A proline on a helix of the ABM domain-containing protein from Actinomycetes marks the site considered here. Its ring lies among nonpolar side chains, with a lysine nearby and a strand carrying both charged and greasy residues. The binder is a helical miniprotein of 94 residues. All structures and binding effects here are model predictions, and experiments might show something different.

Target sequence: MSTTIEYVRFACADPEQLTAHRSRLVTLLRERYGSDFLGAHLARYEDGSLIDLILWASPEAAARAAKEMPGDPAAGEFFRLIGEVHEMRHAEVLHSTQQ

Starting binder: MSERERLERIIELLERYAENPDDPESRRIAEEVVEALRARRRGERVKGEDFEVPPSENPAISYYFNLAIAAFRRGDREELRFIIEGLRRVAAKL

Structure prediction before any mutation:
């Protein structure tokens, strides 16, 4: 199975608070999914919309996390801050320079 | 009608569309549901003929509703089925 990118582009009215809660989300992801969670990046476009890129060891791990995490009370503060979702996709990694 | 029952009804209507994409009635109903979800996001009173959008403060419900709107707009039925599964898990806990 191949490394999978989870990609979500969305609006957020309070990106400072979203970022503050993101550290707790990443801690939870590492604790719950271990080696299946490979890393994550939260970024902002010039128009203010945000993108969250999360790397998973497999598409199965990505799918499991996407079904479990929004309902986890420990993640509620992070998900409460996500507004309109513009796009959510998964993509297979064909090449990476990360080790 | 409870929050769980309202959510389960919305899931049923979206699932009918996801499983029967060639049925014009199923598509029309799903469009009505999605428009009500969008209206809820704007703070408007939100009910259809055969469903009512829960006034949920549950962040999981809000997030999955936003995902469903995006998936429907893109015509991505597989993604919509995936989102329905997430909503069903939330509904089971209400």
């Amino acid at each position: 199975m191949s490394t999978t990118i989870e990609y979500v582009r969305f609006a957020c009215a309070d990106p400072e608070q979203l970022t503050a809660h993101r550290s707790r989300l990443v801690t939870l992801l590492r604790e719950r999914y271990g080696s299946d969670f490979l890393g994550a990046h939260l970024a902002r476009y010039e128009d203010g919309s945000l993108i969250d890129l999360i790397l998973w060891a497999s598409p199965e791990a990505a799918a499991r996390a996407a079904k479990e995490m929004p309902g986890d009370p420990a993640a509620g503060e992070f998900f409460r801050l996500i507004g309109e979702v513009h796009e959510m996709r998964h993509a297979e990694v064909l090449h990476s320079t990360q080790q | 009608m409870s929050e769980r029952e309202r959510l389960e009804r919305i899931i049923e209507l979206l699932e009918r569309y996801a499983e029967n994409p060639d049925d014009p009635e199923s598509r029309r109903i799903a469009e009505e549901v999605v428009e009500a979800l969008r209206a809820r996001r704007r703070g408007e009173r939100v009910k259809g003929e055969d469903f009512e959008v829960p006034p949920s403060e549950n962040p999981a419900i809000s997030y999955y509703f936003n995902l469903a709107i995006a998936a429907f707009r893109r015509g991505d039925r597989e993604e919509l089925r995936f989102i329905i599964e997430g909503l069903r898990r939330v509904a089971a806990k209400l």

Q: Take L67, on the binder's third helix. What does L67F do?

A: The variant ranks far lower than the starting design. Leucine rests against target V85 and M88, whereas with phenylalanine the binder cannot be placed with confidence. The rigid ring is probably too bulky for that space, so leucine stays.

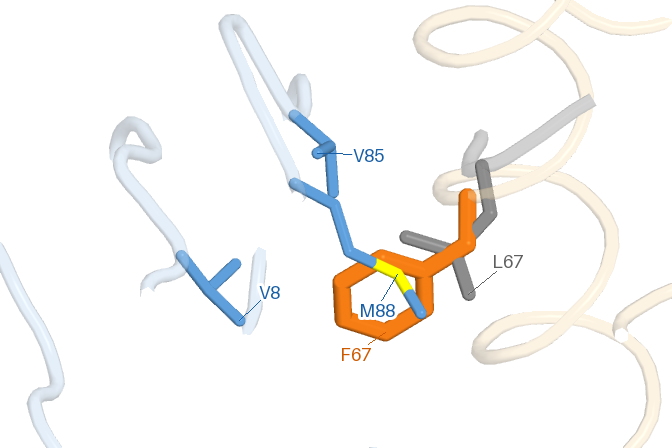
L67F, with the old side chain in gray, the new one in orange, and target V8, V85 and M88 in blue. Here and below, any dashes link polar atoms that lie close in one sampled model; the text counts only contacts that most of the models share.

Q: One turn back on that helix, how does Y63V fare?

A: The predicted effect is strongly negative. Tyrosine spans target P70, F79, I82 and V85, and the valine variant has no reliable docking arrangement. A short, branched side chain presumably cannot cover so wide a nonpolar patch.

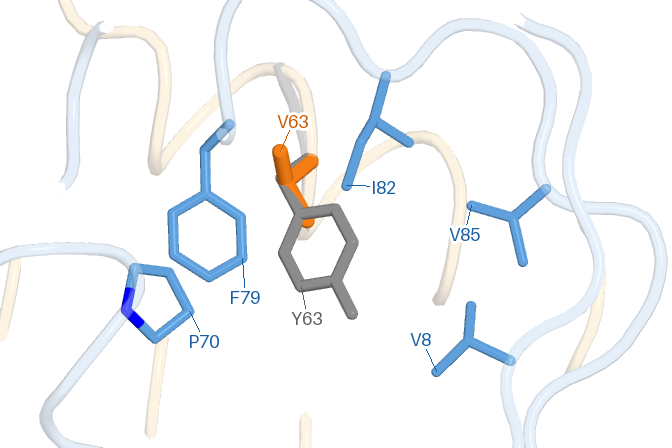
Y63V laid onto the earlier design's pose, with target V8, P70, F79, I82 and V85.

Q: What if R41E reverses a charge on the binder's second helix?

A: It is predicted to be neutral, and is not kept. Arginine lies against target E84, while glutamate finds no lasting partner. That contact seems to contribute little.

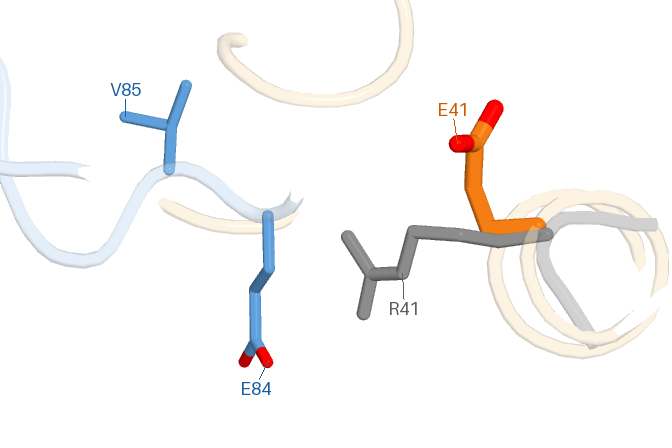
R41E beside target E84 and V85.

Q: A60S adds a single hydroxyl to the binder's third helix. What follows?

A: This variant ranks far worse. Alanine's methyl group meets the ring of target P70, and with serine the binder's placement becomes uncertain. A likely reason is that a hydroxyl gives up water there without gaining a hydrogen bond in return.

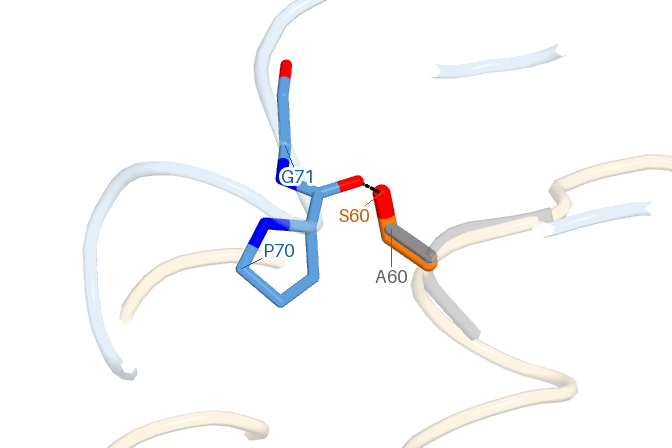
A60S with target P70 and G71.

Q: And if Y63F takes a hydroxyl away from the same helix?

A: The mutation is predicted to be strongly deleterious. Phenylalanine still meets target P70, F79, I82 and V85, although binder E79 loses touch with target M88. The contacts do not explain so large a drop, but the result suggests that the ring alone is insufficient.

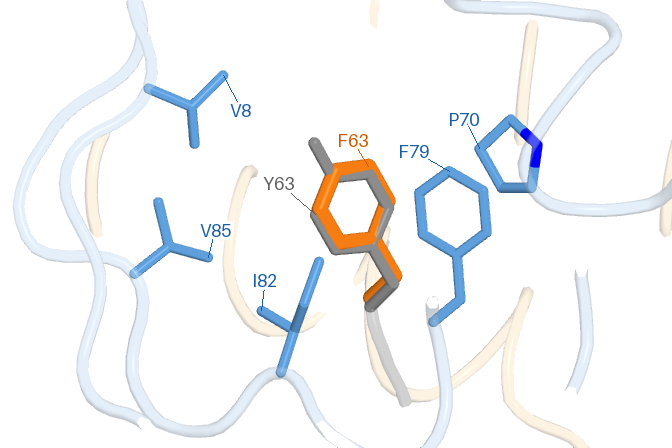
Y63F among target V8, P70, F79, I82 and V85.

Q: Farther along the binder's third helix, where does A70R rank?

A: Far lower. Alanine only grazes target V85 and H86, and arginine leaves the complex without a dependable structure. A long, charged side chain may be hard to accommodate against this strand.

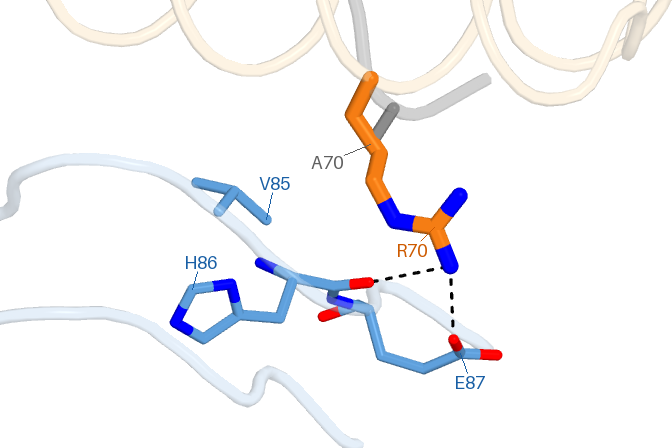
A70R next to target V85, H86 and E87.

Q: Back on the binder's second helix, R41K keeps the positive charge. What is the effect?

A: The ranking is essentially unchanged, so the starting design remains the running best. Lysine does not hold arginine's contact with target E84. Since either charge is tolerated, this position looks peripheral.

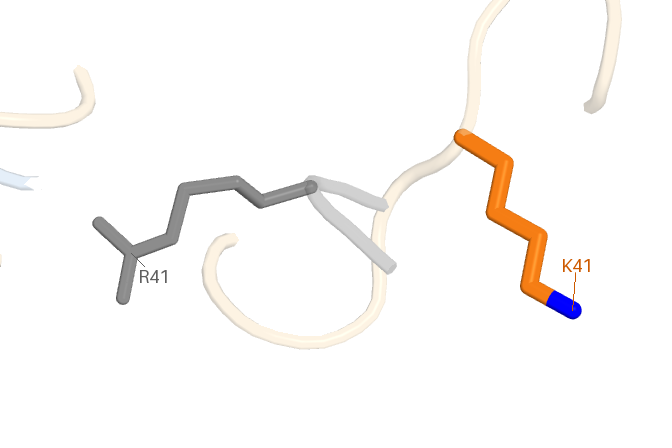
R41K, with the old binder laid onto the new pose and no target residue near enough to draw.

Q: How about E79K, a charge reversal on the binder's fourth helix?

A: It comes out ahead in the prediction and becomes the running best. Lysine lies against target M88, as glutamate does, and adds a hydrogen bond to target H90. The gain may come from that bond, from removing the negative charge, or from both.

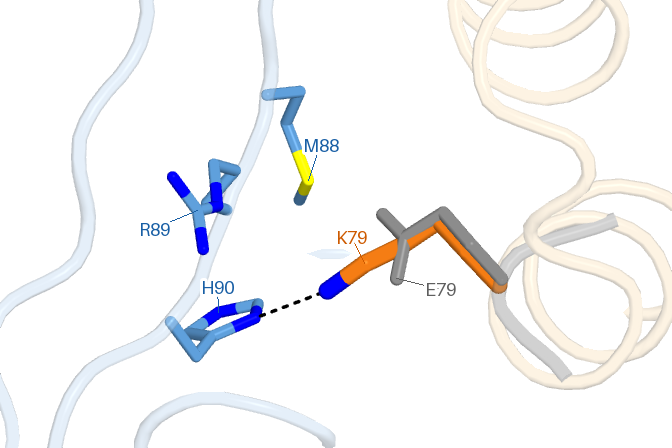
E79K with target M88, R89 and H90.

Q: With binder K79 in place, what does F82V do on the same helix?

A: The predicted effect is positive, and the running best now carries both mutations. Phenylalanine touches target A63, A66 and K67, while valine reaches only K67. Meanwhile, binder K79 settles against target R89 and H90. Perhaps the smaller side chain lets the fourth helix seat more comfortably.

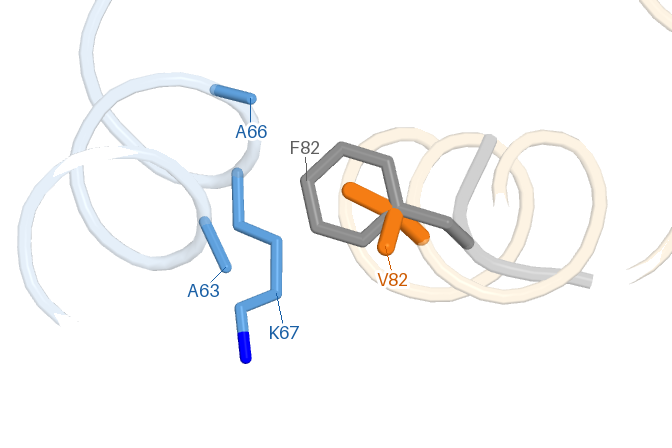
F82V facing target A63, A66 and K67.

Q: Another turn along, the binder has a glycine. What happens with G86D?

A: The variant falls far behind the running best in the prediction. Aspartate, like glycine, hardly reaches target K67. Binder R74 gains a salt bridge to target E87, but binder K79 loses its packing against target R89 and H90, as does binder E85 against target K67. The added side chain may shift the helix while earning little itself.

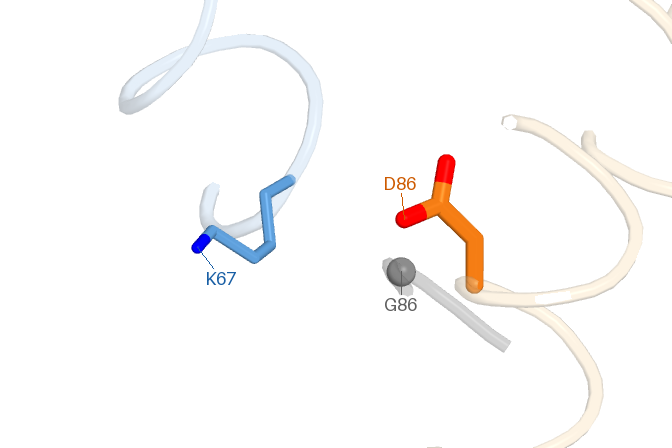
G86D near target K67.

Q: Returning to the binder's third helix, how does A70M compare?

A: It ranks lower. In the running best, alanine sits against target V85, and methionine extends that contact to M88. Binder R74 and K79 gain hydrogen bonds to the target backbone at H86 and M88, respectively, but both leave target R89, and R74 approaches the like-charged target R9. Taken with the arginine variant, this suggests that a long side chain here disturbs the fit.

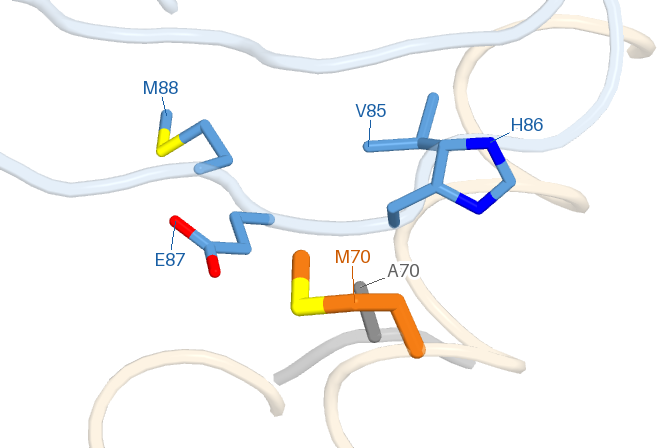
A70M along target V85, H86, E87 and M88.

Q: Suppose methionine goes on the binder's fourth helix instead, as G86M?

A: The mutation is predicted to be deleterious. Methionine lies against target A66 and K67, where glycine makes almost no contact, yet binder K79 and E85 lose the same packing as in the aspartate variant. Two unlike side chains having that effect suggests that glycine allows this helix to approach closely.

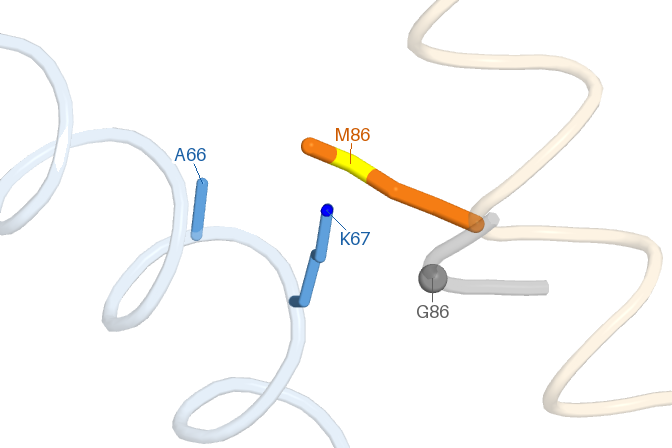
G86M with target A66 and K67.

Q: What does E49P do in a loop of the binder?

A: The variant ranks about level, and the running best stands. Neither glutamate nor proline keeps any contact with the target, and the loop apparently tolerates proline's restricted backbone.

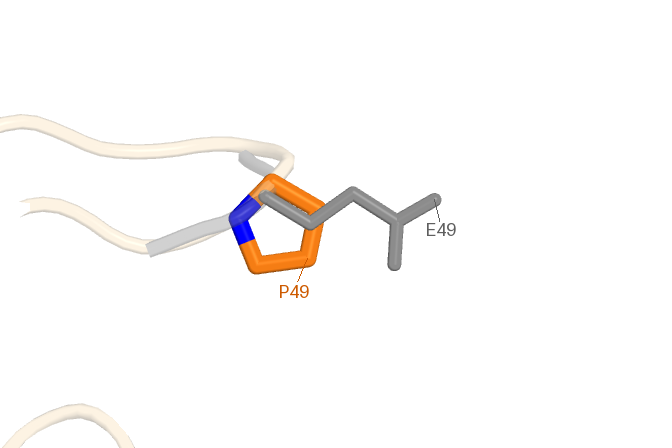
E49P, with no target residue within drawing range.

Q: P59E replaces a proline early in the binder's third helix. Which way does it go?

A: It ranks far worse. In the running best, proline nestles against target G76 and R80, and with glutamate no trustworthy binding arrangement emerges. Although glutamate could in principle pair with that arginine, the spot seems to favor a compact nonpolar ring, which may also help shape the start of the helix.

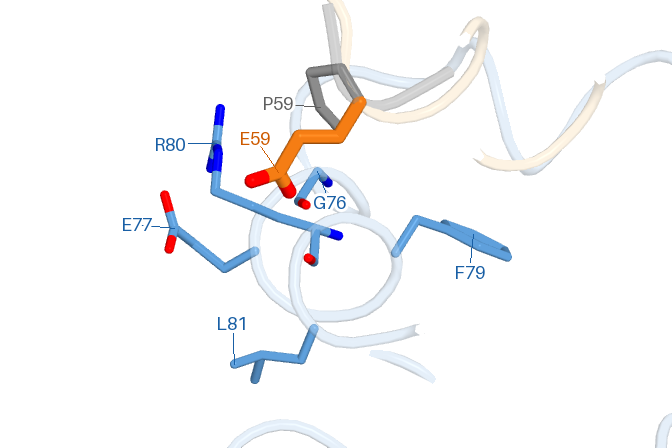
P59E laid onto the earlier design's pose, with target G76, E77, F79, R80 and L81.

Q: On the same helix, Y64Q trades an aromatic ring for an amide. What is the result?

A: The predicted effect is negative. Both side chains touch target P70, but only tyrosine hydrogen bonds to the target backbone at A66 and K67. The salt bridge from binder R89 to target E68 also disappears. New contacts from binder V82 to target A66 and from binder I83 to target M88 apparently do not make up for these polar links.

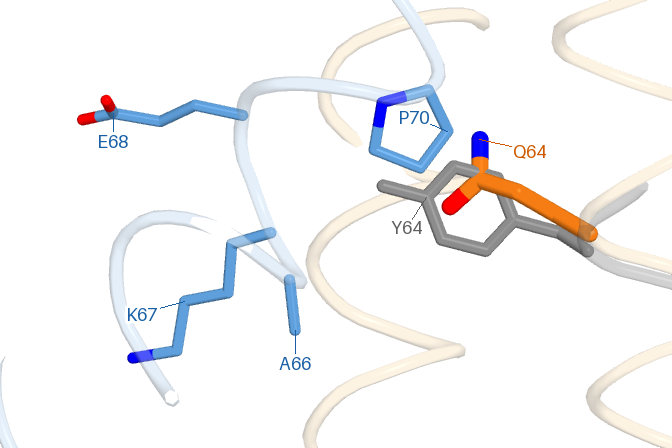
Y64Q beside target A66, K67, E68 and P70.

Q: What if K79N puts an uncharged amide on the binder's fourth helix?

A: It is predicted to be neutral, so lysine is retained. Asparagine keeps the contact with target M88 and the hydrogen bond to target H90, while giving up lysine's packing against target R89 and H90. Neither that packing nor a positive charge appears necessary.

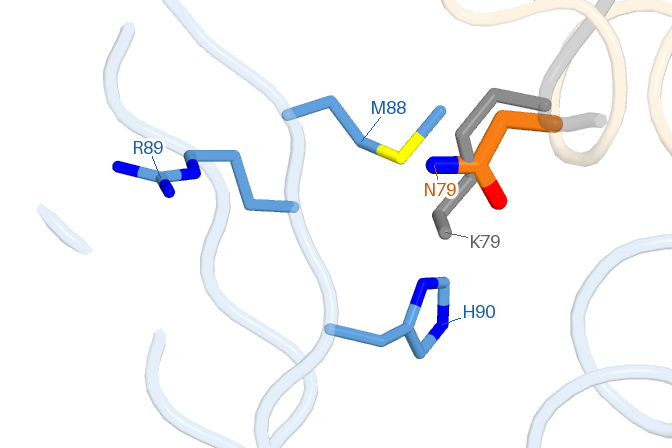
K79N with target M88, R89 and H90.

The best design overall carries E79K and F82V, and it ranks far higher than the start, with a confidently predicted interface.

Final binder: MSERERLERIIELLERYAENPDDPESRRIAEEVVEALRARRRGERVKGEDFEVPPSENPAISYYFNLAIAAFRRGDREKLRVIIEGLRRVAAKL

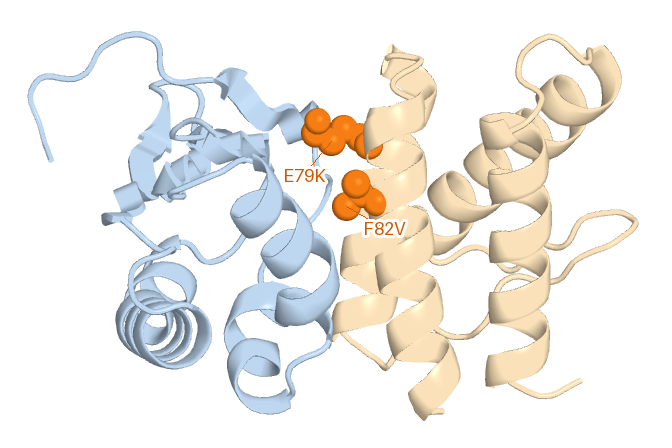
The whole final complex, with the target in pale blue, the binder in pale orange, and the side chains changed by E79K and F82V as orange spheres.

Against this target, the predictions favor a closely fitted third helix. Binder Y63 covers target P70, F79, I82 and V85, and binder Y64 hydrogen bonds to the target backbone at A66 and K67. Tyrosine is preferred to the alternatives tried at both positions. Around them, the favored binder residues are nonpolar and modest in size: P59 against target G76 and R80, A60 against target P70, L67 against target V85 and M88, and A70 against target V85.

On the binder's fourth helix, the predictions favor lysine or asparagine at 79, where either can hydrogen bond to target H90, along with valine over phenylalanine at 82 and glycine at 86. The modelled interface also includes a hydrogen bond from binder N66 to the backbone of target G83, and salt bridges from binder E85 and R89 to target K67 and E68, though no variant changes those binder residues. Binder positions 41 and 49 appear tolerant. What the predictions disfavor in the binder is added bulk at 67, 70 or 86, polar replacements at 59 or 60, and trimming either tyrosine, even when new contacts appear in exchange.